# Nanobody variants against a Bacillales superoxide dismutase family protein

The target was a superoxide dismutase family protein from Bacillales, possibly one domain of it.

Target sequence: MIVTGLLVMAGFTLANTSNVVVEETSKVDSFPYHITTTHLDLYNRNGDVIGVAGLVQMGKHVIVKVEASGLTPGKHGFHVHENPITNGDFTTAGAHFNPTNKKHGHDNPKGAHLGDMPNLVADKDGKVDEAVILEDVSLEKGVRNSILGKSLIIHAKEDDLKTDPSGDSGDRVAGGNIPQ

Starting nanobody, numbered sequentially along the chain: DVQLVESGGGLVQPGGSLRLSCAASGFTFSLLLMGWFRQAPGKEREFIGAINPPSQTKYYAVSEKGRFTISRDNSKNTLYLQMNSLRPEDTAVYYCAAAKRISRTVDLPIYYYYWGQGTLVTVSS

Computed backbone of the complex, before any changes:
């Protein structure tokens, strides 16, 4: 019986980094997603910069690109919170951004908060390099679903996508403020 | 929310070809990361390939390069897997998977939040 973990632990590192072949498409034209972009640093509880988030409006959704490190491997709850972070204190961010007064989670029949997103997935080295889709929000000033001036928060544990108020995702371990 | 339904499975002889389809609904199809996995009896789910929005970048397991082609038709909200030169070891339940994500890390089930019920492919004489 072959156990995959034992093969990896036996020093067969060559297999796990070359298991995927990428077929890239040629980029002929740039599309205009750069018109509505904003960026923010992500900080841990010690105030160290651990990453960056980039936000791009794509139709009625915002794409949130995250590059970060120093997270425990696995899934992390990831949400827009209603207030900016003040003085490095993540509790000041308040609750999830929820102008539509819904329950937490996309798997909740009465959900989701507008601030709710899929979990981030940190690899075995604690790194995140991915984008998630934030549904039905805006990078425009003056609209009810605007996320400008709010905050992004990464949680310690997996968001179960259904349990109010934050998917049992635990402590707030990193975050940053979305520019005005 | 996102719902996925696979079709096109069946019995095929070694050396044959088969095309699987996955109909998606419940979200903007062109913004979904979509992939194919398979699971043979007694084995873990195995990555076959994925296609990333919006760039349409395709990813394949090295073992399947050249035999399998992933594609999508945004006008029909459908993902496809063309399988050629089929072998008995390709016998498995084939799963369509999706996520509201854009990532270069696509080759593990943990990256996908929506799954179809699967379609059985049997390669046998």
């Amino acid at each position: 019986m072959i156990v995959t973990g034992l093969l990896v632990m036996a020093g067969f590192t060559l297999a796990n980094t070359s298991n995927v072949v990428v077929e890239e498409t040629s980029k002929v034209d740039s599309f205009p997603y750069h018109i509505t972009t904003t960026h923010l640093d992500l900080y841990n509880r010690n105030g160290d910069v651990i990453g960056v988030a980039g936000l791009v409006q794509m139709g009625k959704h915002v794409i949130v690109k995250v590059e970060a490190s120093g997270l425990t491997p696995g899934k992390h709850g990831f949400h827009v919170h209603e207030n900016p972070i003040t003085n490095g204190d993540f509790t000041t961010a308040g609750a999830h951004f929820n102008p539509t007064n819904k329950k937490h989670g996309h798997d909740n029949p009465k959900g989701a908060h507008l601030g709710d997103m899929p979990n981030l997935v940190a690899d075995k080295d604690g790194k995140v390099d991915e984008a998630v889709i934030l549904e039905d929000v805006s990078l425009e000033k003056g609209v009810r679903n605007s996320i400008l001036g709010k905050s992004l928060i990464i949680h310690a544990k997996e968001d179960d996508l259904k349990t109010d108020p934050s998917g049992d995702s635990g402590d707030r371990v990193a975050g940053g403020n979305i520019p005005q | 929310d996102v719902q996925l339904v696979e079709s096109g499975g069946g019995l095929v002889q070694p050396g044959g070809s088969l095309r699987l389809s996955c109909a998606a609904s419940g979200f903007t199809f062109s913004l979904l990361l979509m992939g194919w996995f398979r699971q043979a009896p007694g084995k873990e789910r195995e990555f076959i390939g994925a296609i990333n929005p919006p760039s349409q970048t395709k990813y394949y397991a090295v073992s399947e390069k050249g035999r399998f082609t992933i594609s999508r038709d945004n006008s029909k909200n459908t993902l496809y897997l063309q399988m050629n030169s089929l072998r008995p070891e390709d016998t498995a339940v084939y799963y369509c998977a999706a996520a509201k994500r854009i990532s270069r890390t696509v080759d593990l089930p943990i990256y996908y939040y929506y799954w179809g019920q699967g379609t059985l492919v049997t390669v046998s004489s």

All structures and binding effects here were computed rather than measured, and they may be mistaken.

## 1. Lys58Phe and Tyr59Arg

In the binder's CDR2, Lys58 lay against target Glu23 and shared a backbone hydrogen bond with it, while Tyr59 rested on target Val20 and Val22. Predicted affinity hardly moved, so the starting nanobody remained the working design. Both new residues only grazed this strand, and binder Phe47 lost contact with target Val20. The contacts did not explain why these losses were tolerated.

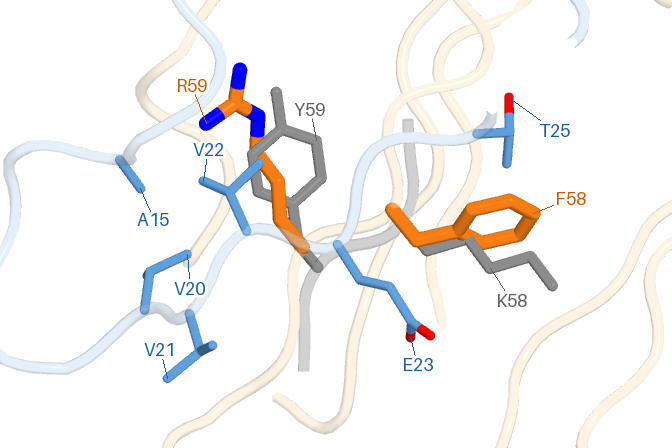
Lys58Phe and Tyr59Arg beside target Val20 to Glu23, with old side chains in gray, new ones in orange and target residues in blue. The close-ups each come from a single predicted structure, whose polar contacts are dashed; the description keeps to bonds found in a majority of the models.

## 2. Pro54Phe and Lys100Ser

CDR2 Pro54 touched target Phe31. CDR3 Lys100 lay along target Ile133 and Glu135, making a backbone hydrogen bond to the first and a salt bridge to the second. The mutations were predicted to diminish binding and were dropped. The mutant could not be placed reliably on the target, but serine would be unable to form the salt bridge.

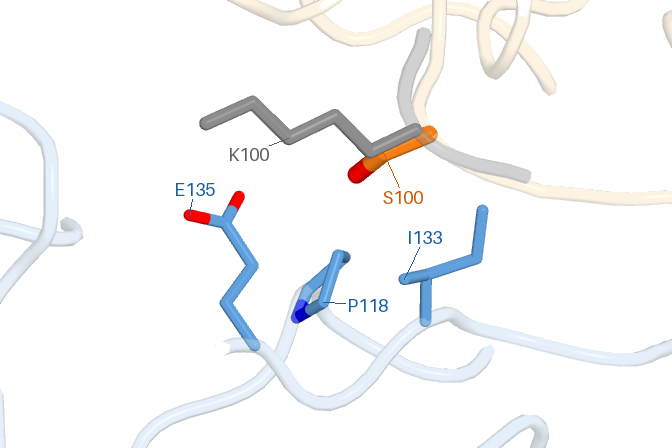
Lys100Ser with target Pro118, Ile133 and Glu135.

## 3. Tyr59Ile and Lys100Val

Binder Tyr59 covered target Val20 and Val22, and binder Lys100 engaged target Ile133 and Glu135. Predicted affinity fell sharply, leaving the working design unchanged. No dependable model of the complex emerged. Although both replacements generally suit strands, valine offers no charge to pair with Glu135, which may have contributed.

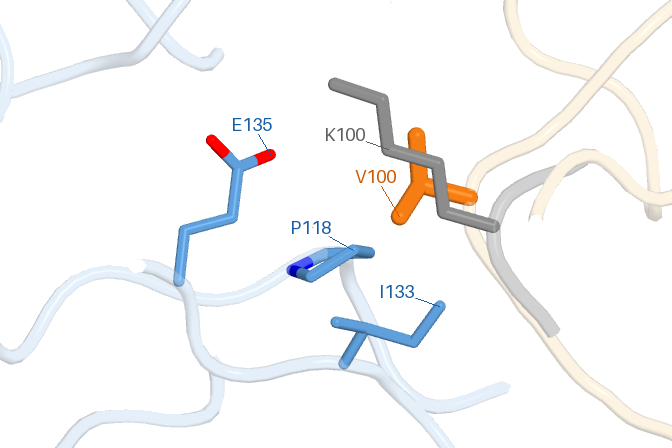
Lys100Val near target Ile133 and Glu135.

## 4. Phe27His and Lys100Phe

CDR1 Phe27 sat against target His61, Ile133 and Glu135, sharing the last two with binder Lys100. This pair of mutations was expected to reduce affinity and was not kept. The binding geometry was uncertain. A more polar ring at position 27 and the missing charge at 100 could each have weakened the same patch.

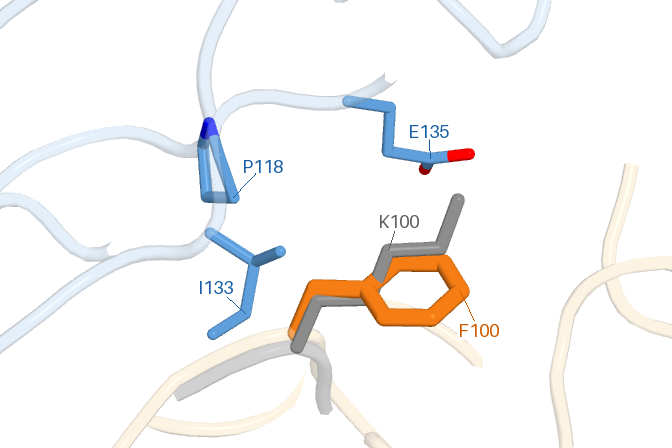
Lys100Phe alongside target Pro118, Ile133 and Glu135.

## 5. Lys100Leu and Ile110Glu

In CDR3, Lys100 formed its salt bridge to target Glu135, and Ile110 leaned on target Lys75. Predicted affinity fell, and the mutant was set aside. Its position on the target was unresolved. Glutamate might in principle pair with Lys75, but any such benefit apparently fell short of what the two mutations cost.

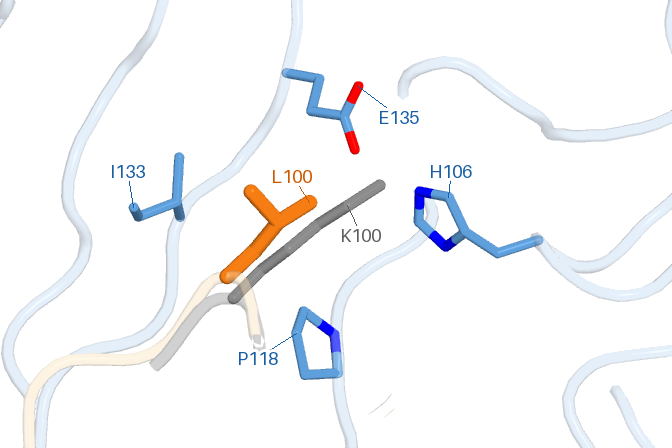
Lys100Leu with target His106, Pro118, Ile133 and Glu135.

## 6. Phe27Met and Arg101Asn

Binder Phe27 contacted target His61, Ile133 and Glu135, while CDR3 Arg101 formed a salt bridge with target Glu130. Together the mutations were predicted to diminish binding greatly, and neither was retained. The model was too uncertain to assign new contacts. Losing the charge pair was a plausible cause, as was losing the aromatic ring.

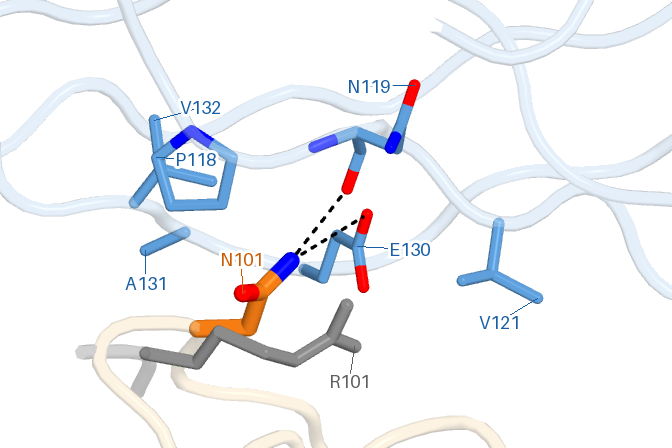
Arg101Asn near target Asn119, Glu130 and Val132.

## 7. Leu31Phe and Ser103Arg

CDR1 Leu31 only brushed target Met58, His61 and Ile133, and CDR3 Ser103 lay against target Glu130. Predicted affinity rose substantially, and this mutant became the working design.

Binder Phe31 settled on Met58 and His61, while Arg103 added a salt bridge to Glu130. Nearby, binder Arg101 gained contact with target Val132, and binder Arg104 paired with target Asp129. Binder Tyr113 left target Pro118 and Asn119 to hydrogen-bond with target Asp107. Better charge matching along the acidic strand and fuller CDR1 packing could both have helped, but their effects were not separated.

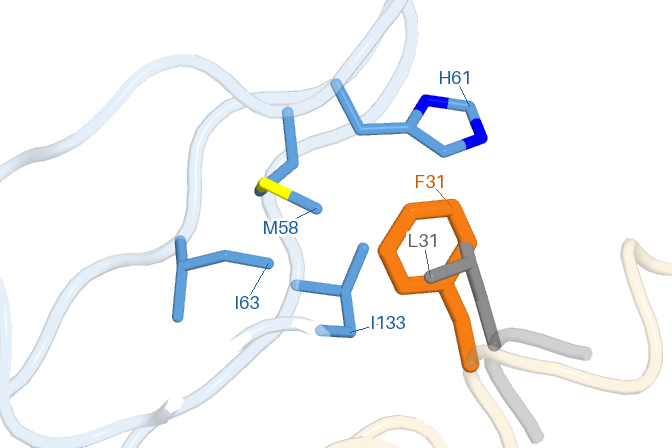
Leu31Phe beside target Met58, His61, Ile63 and Ile133.

## 8. Lys100Leu and Arg103Tyr

Binder Lys100 and Arg103 formed salt bridges with target Glu135 and Glu130, respectively. Replacing both was expected to reduce affinity severely, so the working design kept them. No trustworthy bound arrangement was found. Removing two positive charges probably left CDR3 poorly matched to the glutamates.

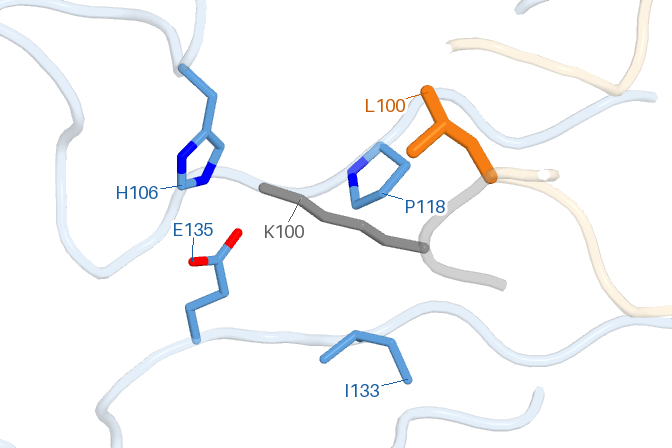
Lys100Leu, with the mutant laid onto the earlier design's pose, near target Ile133 and Glu135.

## 9. Ser55Glu and Arg101Tyr

CDR2 Ser55 skimmed target Thr25, Ser26 and Ser30. Binder Arg101 paired with target Glu130, hydrogen-bonded to the backbone of target Asn119 and touched target Val132. Predicted affinity fell steeply, and the mutant was discarded without a reliable picture of its interface. Tyrosine could not supply the salt bridge, and glutamate may have been unfavorable near target Asp29.

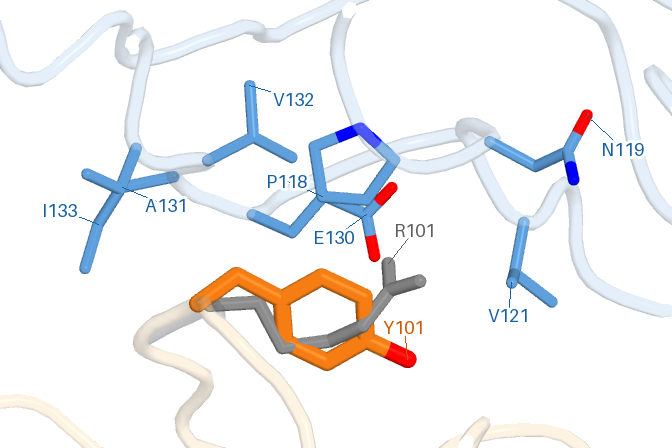
Arg101Tyr with target Asn119, Glu130 and Val132.

## 10. Ser55Gly and Gln56Gly

Both CDR2 residues made only glancing contacts, Ser55 with target Thr25, Ser26 and Ser30, and Gln56 with target Thr25 and Asp29. The two glycines were predicted to diminish binding, and the working design stood.

Gly55 had no consistent partner, whereas Gly56 made a backbone hydrogen bond to Thr25. Binder Pro54 and Arg101 gained packing against target Asp29 and Glu130, respectively. However, CDR1 lost contacts with target Met58 and His61, and binder Arg104 lost its salt bridge to target Asp129. Adjacent glycines may have made the loop too flexible.

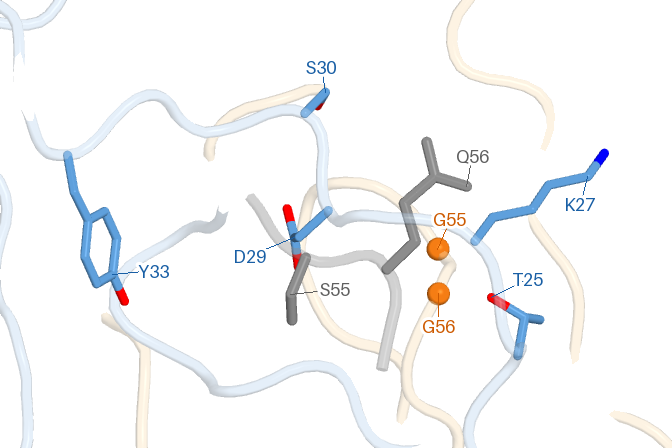
Ser55Gly and Gln56Gly near target Thr25, Asp29 and Ser30.

## 11. Gln56Gly and Tyr113Pro

Binder Gln56 lightly touched target Thr25 and Asp29. CDR3 Tyr113 rested on target Asp107 and Leu161 and hydrogen-bonded to the aspartate. The mutations were expected to enhance affinity, and both entered the working design.

Gly56 only grazed Thr25, and Pro113 made no lasting contact. Binder Lys58 gained contact with Thr25, while binder Asp1 came near the like charge of target Asp107. These contacts did not readily explain the gain, which may have come from altered loop shape.

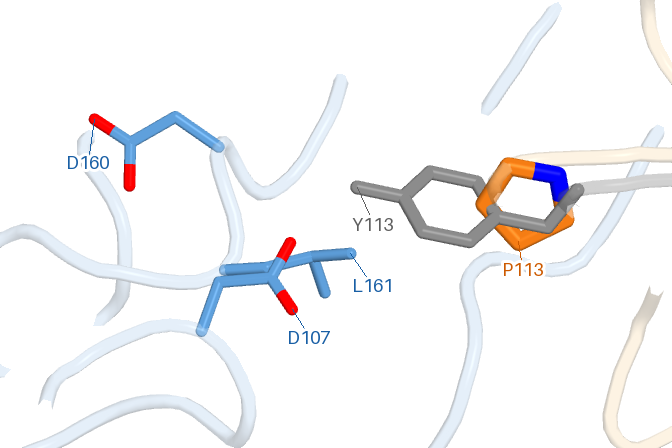
Tyr113Pro beside target Asp107, Asp160 and Leu161.

## 12. Ile102Leu and Ile110Glu

CDR3 Ile102 nestled against target Phe31 and Ala131, with a backbone hydrogen bond to the latter. Binder Ile110 contacted target Lys75 and Val121. A large fall in predicted affinity ruled this mutant out.

Leu102 preserved its predecessor's contacts, but Glu110 scarcely reached either partner and formed no salt bridge. Binder Lys58 also lost target Thr25. Reduced nonpolar packing at 110 seemed the likelier cause, although the different branching at 102 could have mattered.

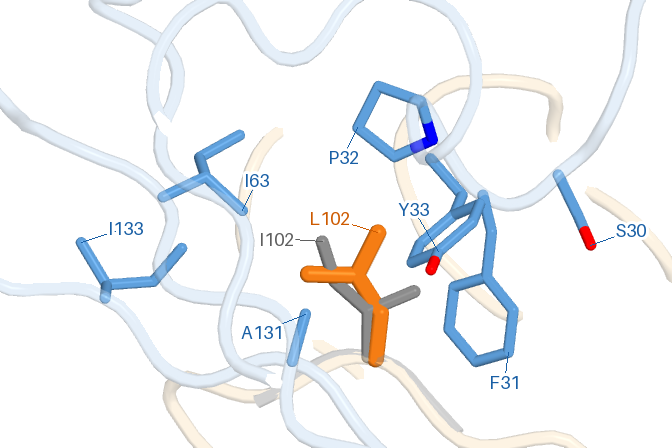
Ile102Leu among target Phe31, Ile63, Ala131 and Ile133.

## 13. Arg101Leu and Asp107Leu

Binder Arg101 engaged target Asn119, Glu130 and Val132, and the binder's own Asp107, also in CDR3, touched target Val20. The leucines were predicted to diminish binding markedly and were not carried forward. The complex could not be modelled with confidence. As with asparagine and tyrosine at 101, the missing positive charge offered a likely explanation, though each mutant carried a second mutation.

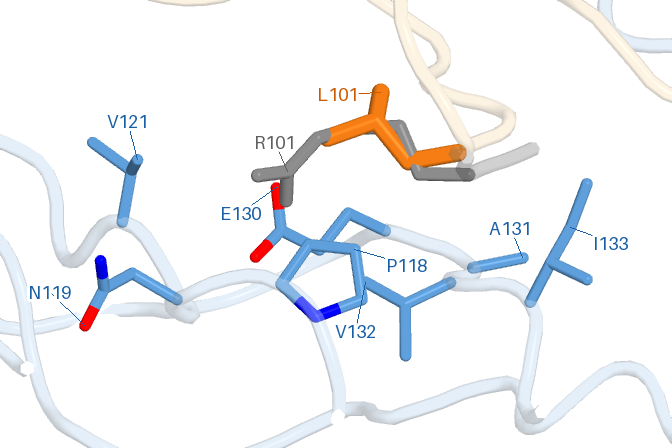
Arg101Leu alongside target Asn119, Glu130 and Val132.

## 14. Tyr59Val and Lys100Asn

Binder Tyr59 lay over target Val20 and Val22, while binder Lys100 contacted target Ile133 and Glu135. The combination was expected to reduce affinity strongly, so the working design stayed as it was.

Val59 still touched both valines. Asn100 kept the backbone hydrogen bond to Ile133 and met target Pro118, but lost the salt bridge and the packing along Ile133 and Glu135. This suggested that lysine's length and charge mattered beyond backbone pairing, though a cost from the smaller Val59 remained possible.

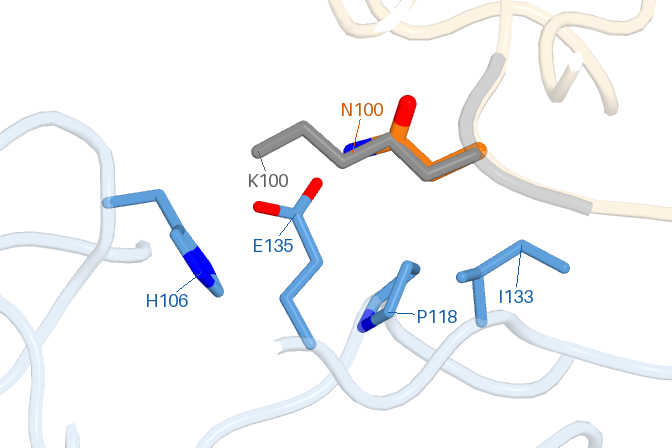
Lys100Asn with target Pro118, Ile133 and Glu135.

## 15. Phe31Leu and Pro113Asp

Binder Phe31 rested on target Met58 and His61, whereas binder Pro113 had no stable partner. The mutations were predicted to boost binding, and the mutant became the working design.

Asp113 formed a salt bridge with target Lys75. Leu31 retained only Met58, and binder Arg101 lost contact with target Val132. The new charge pair plausibly outweighed the lost packing, although neither mutation was tested alone.

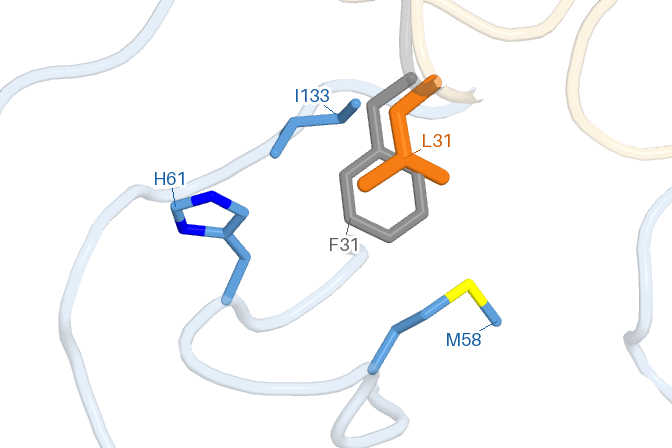
Phe31Leu beside target Met58, His61 and Ile133.

## The final design

Mutant 15 ranked highest, with a confidently modelled interface and predicted affinity far above that of the starting nanobody. Its net mutations were Gln56Gly, Ser103Arg and Tyr113Asp, since position 31 had returned to leucine.

Final sequence: DVQLVESGGGLVQPGGSLRLSCAASGFTFSLLLMGWFRQAPGKEREFIGAINPPSGTKYYAVSEKGRFTISRDNSKNTLYLQMNSLRPEDTAVYYCAAAKRIRRTVDLPIYYDYWGQGTLVTVSS

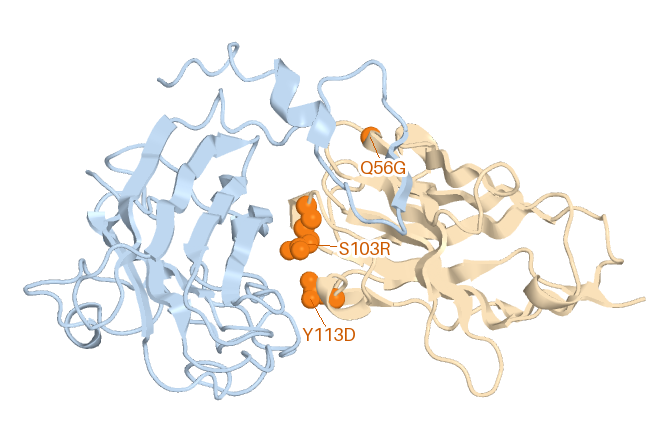
The whole final complex, with the target in pale blue, the binder in pale orange and side chains that differ from the start as orange spheres.

## What this target wants from a binder

The predictions favored a CDR3 that paired its backbone with target Ala131 and Ile133 and offered long, positive side chains to that acidic strand: Lys100 for target Glu135, and Arg101 and Arg103 for target Glu130. The best design also placed an acidic residue, Asp113, opposite target Lys75.

Nonpolar side chains were favored around these charges, with binder Phe27 against target His61 and Ile133, binder Ile102 against target Ala131, and binder Ile110 and Tyr111 against target Val121. Leucine and phenylalanine at binder position 31 could each reach target Met58. Binder residues 58 to 62 held target Asn19 to Glu23 through backbone hydrogen bonds and packing, and tolerated one double mutation at 58 and 59.

The predictions argued against neutral residues at binder positions 100 and 101, glutamate at 110, replacing Phe27, and glycines at both 55 and 56. Every mutant carried two mutations, so these preferences were inferred, most firmly at 100 and 101, where varied replacements always accompanied lower predicted affinity.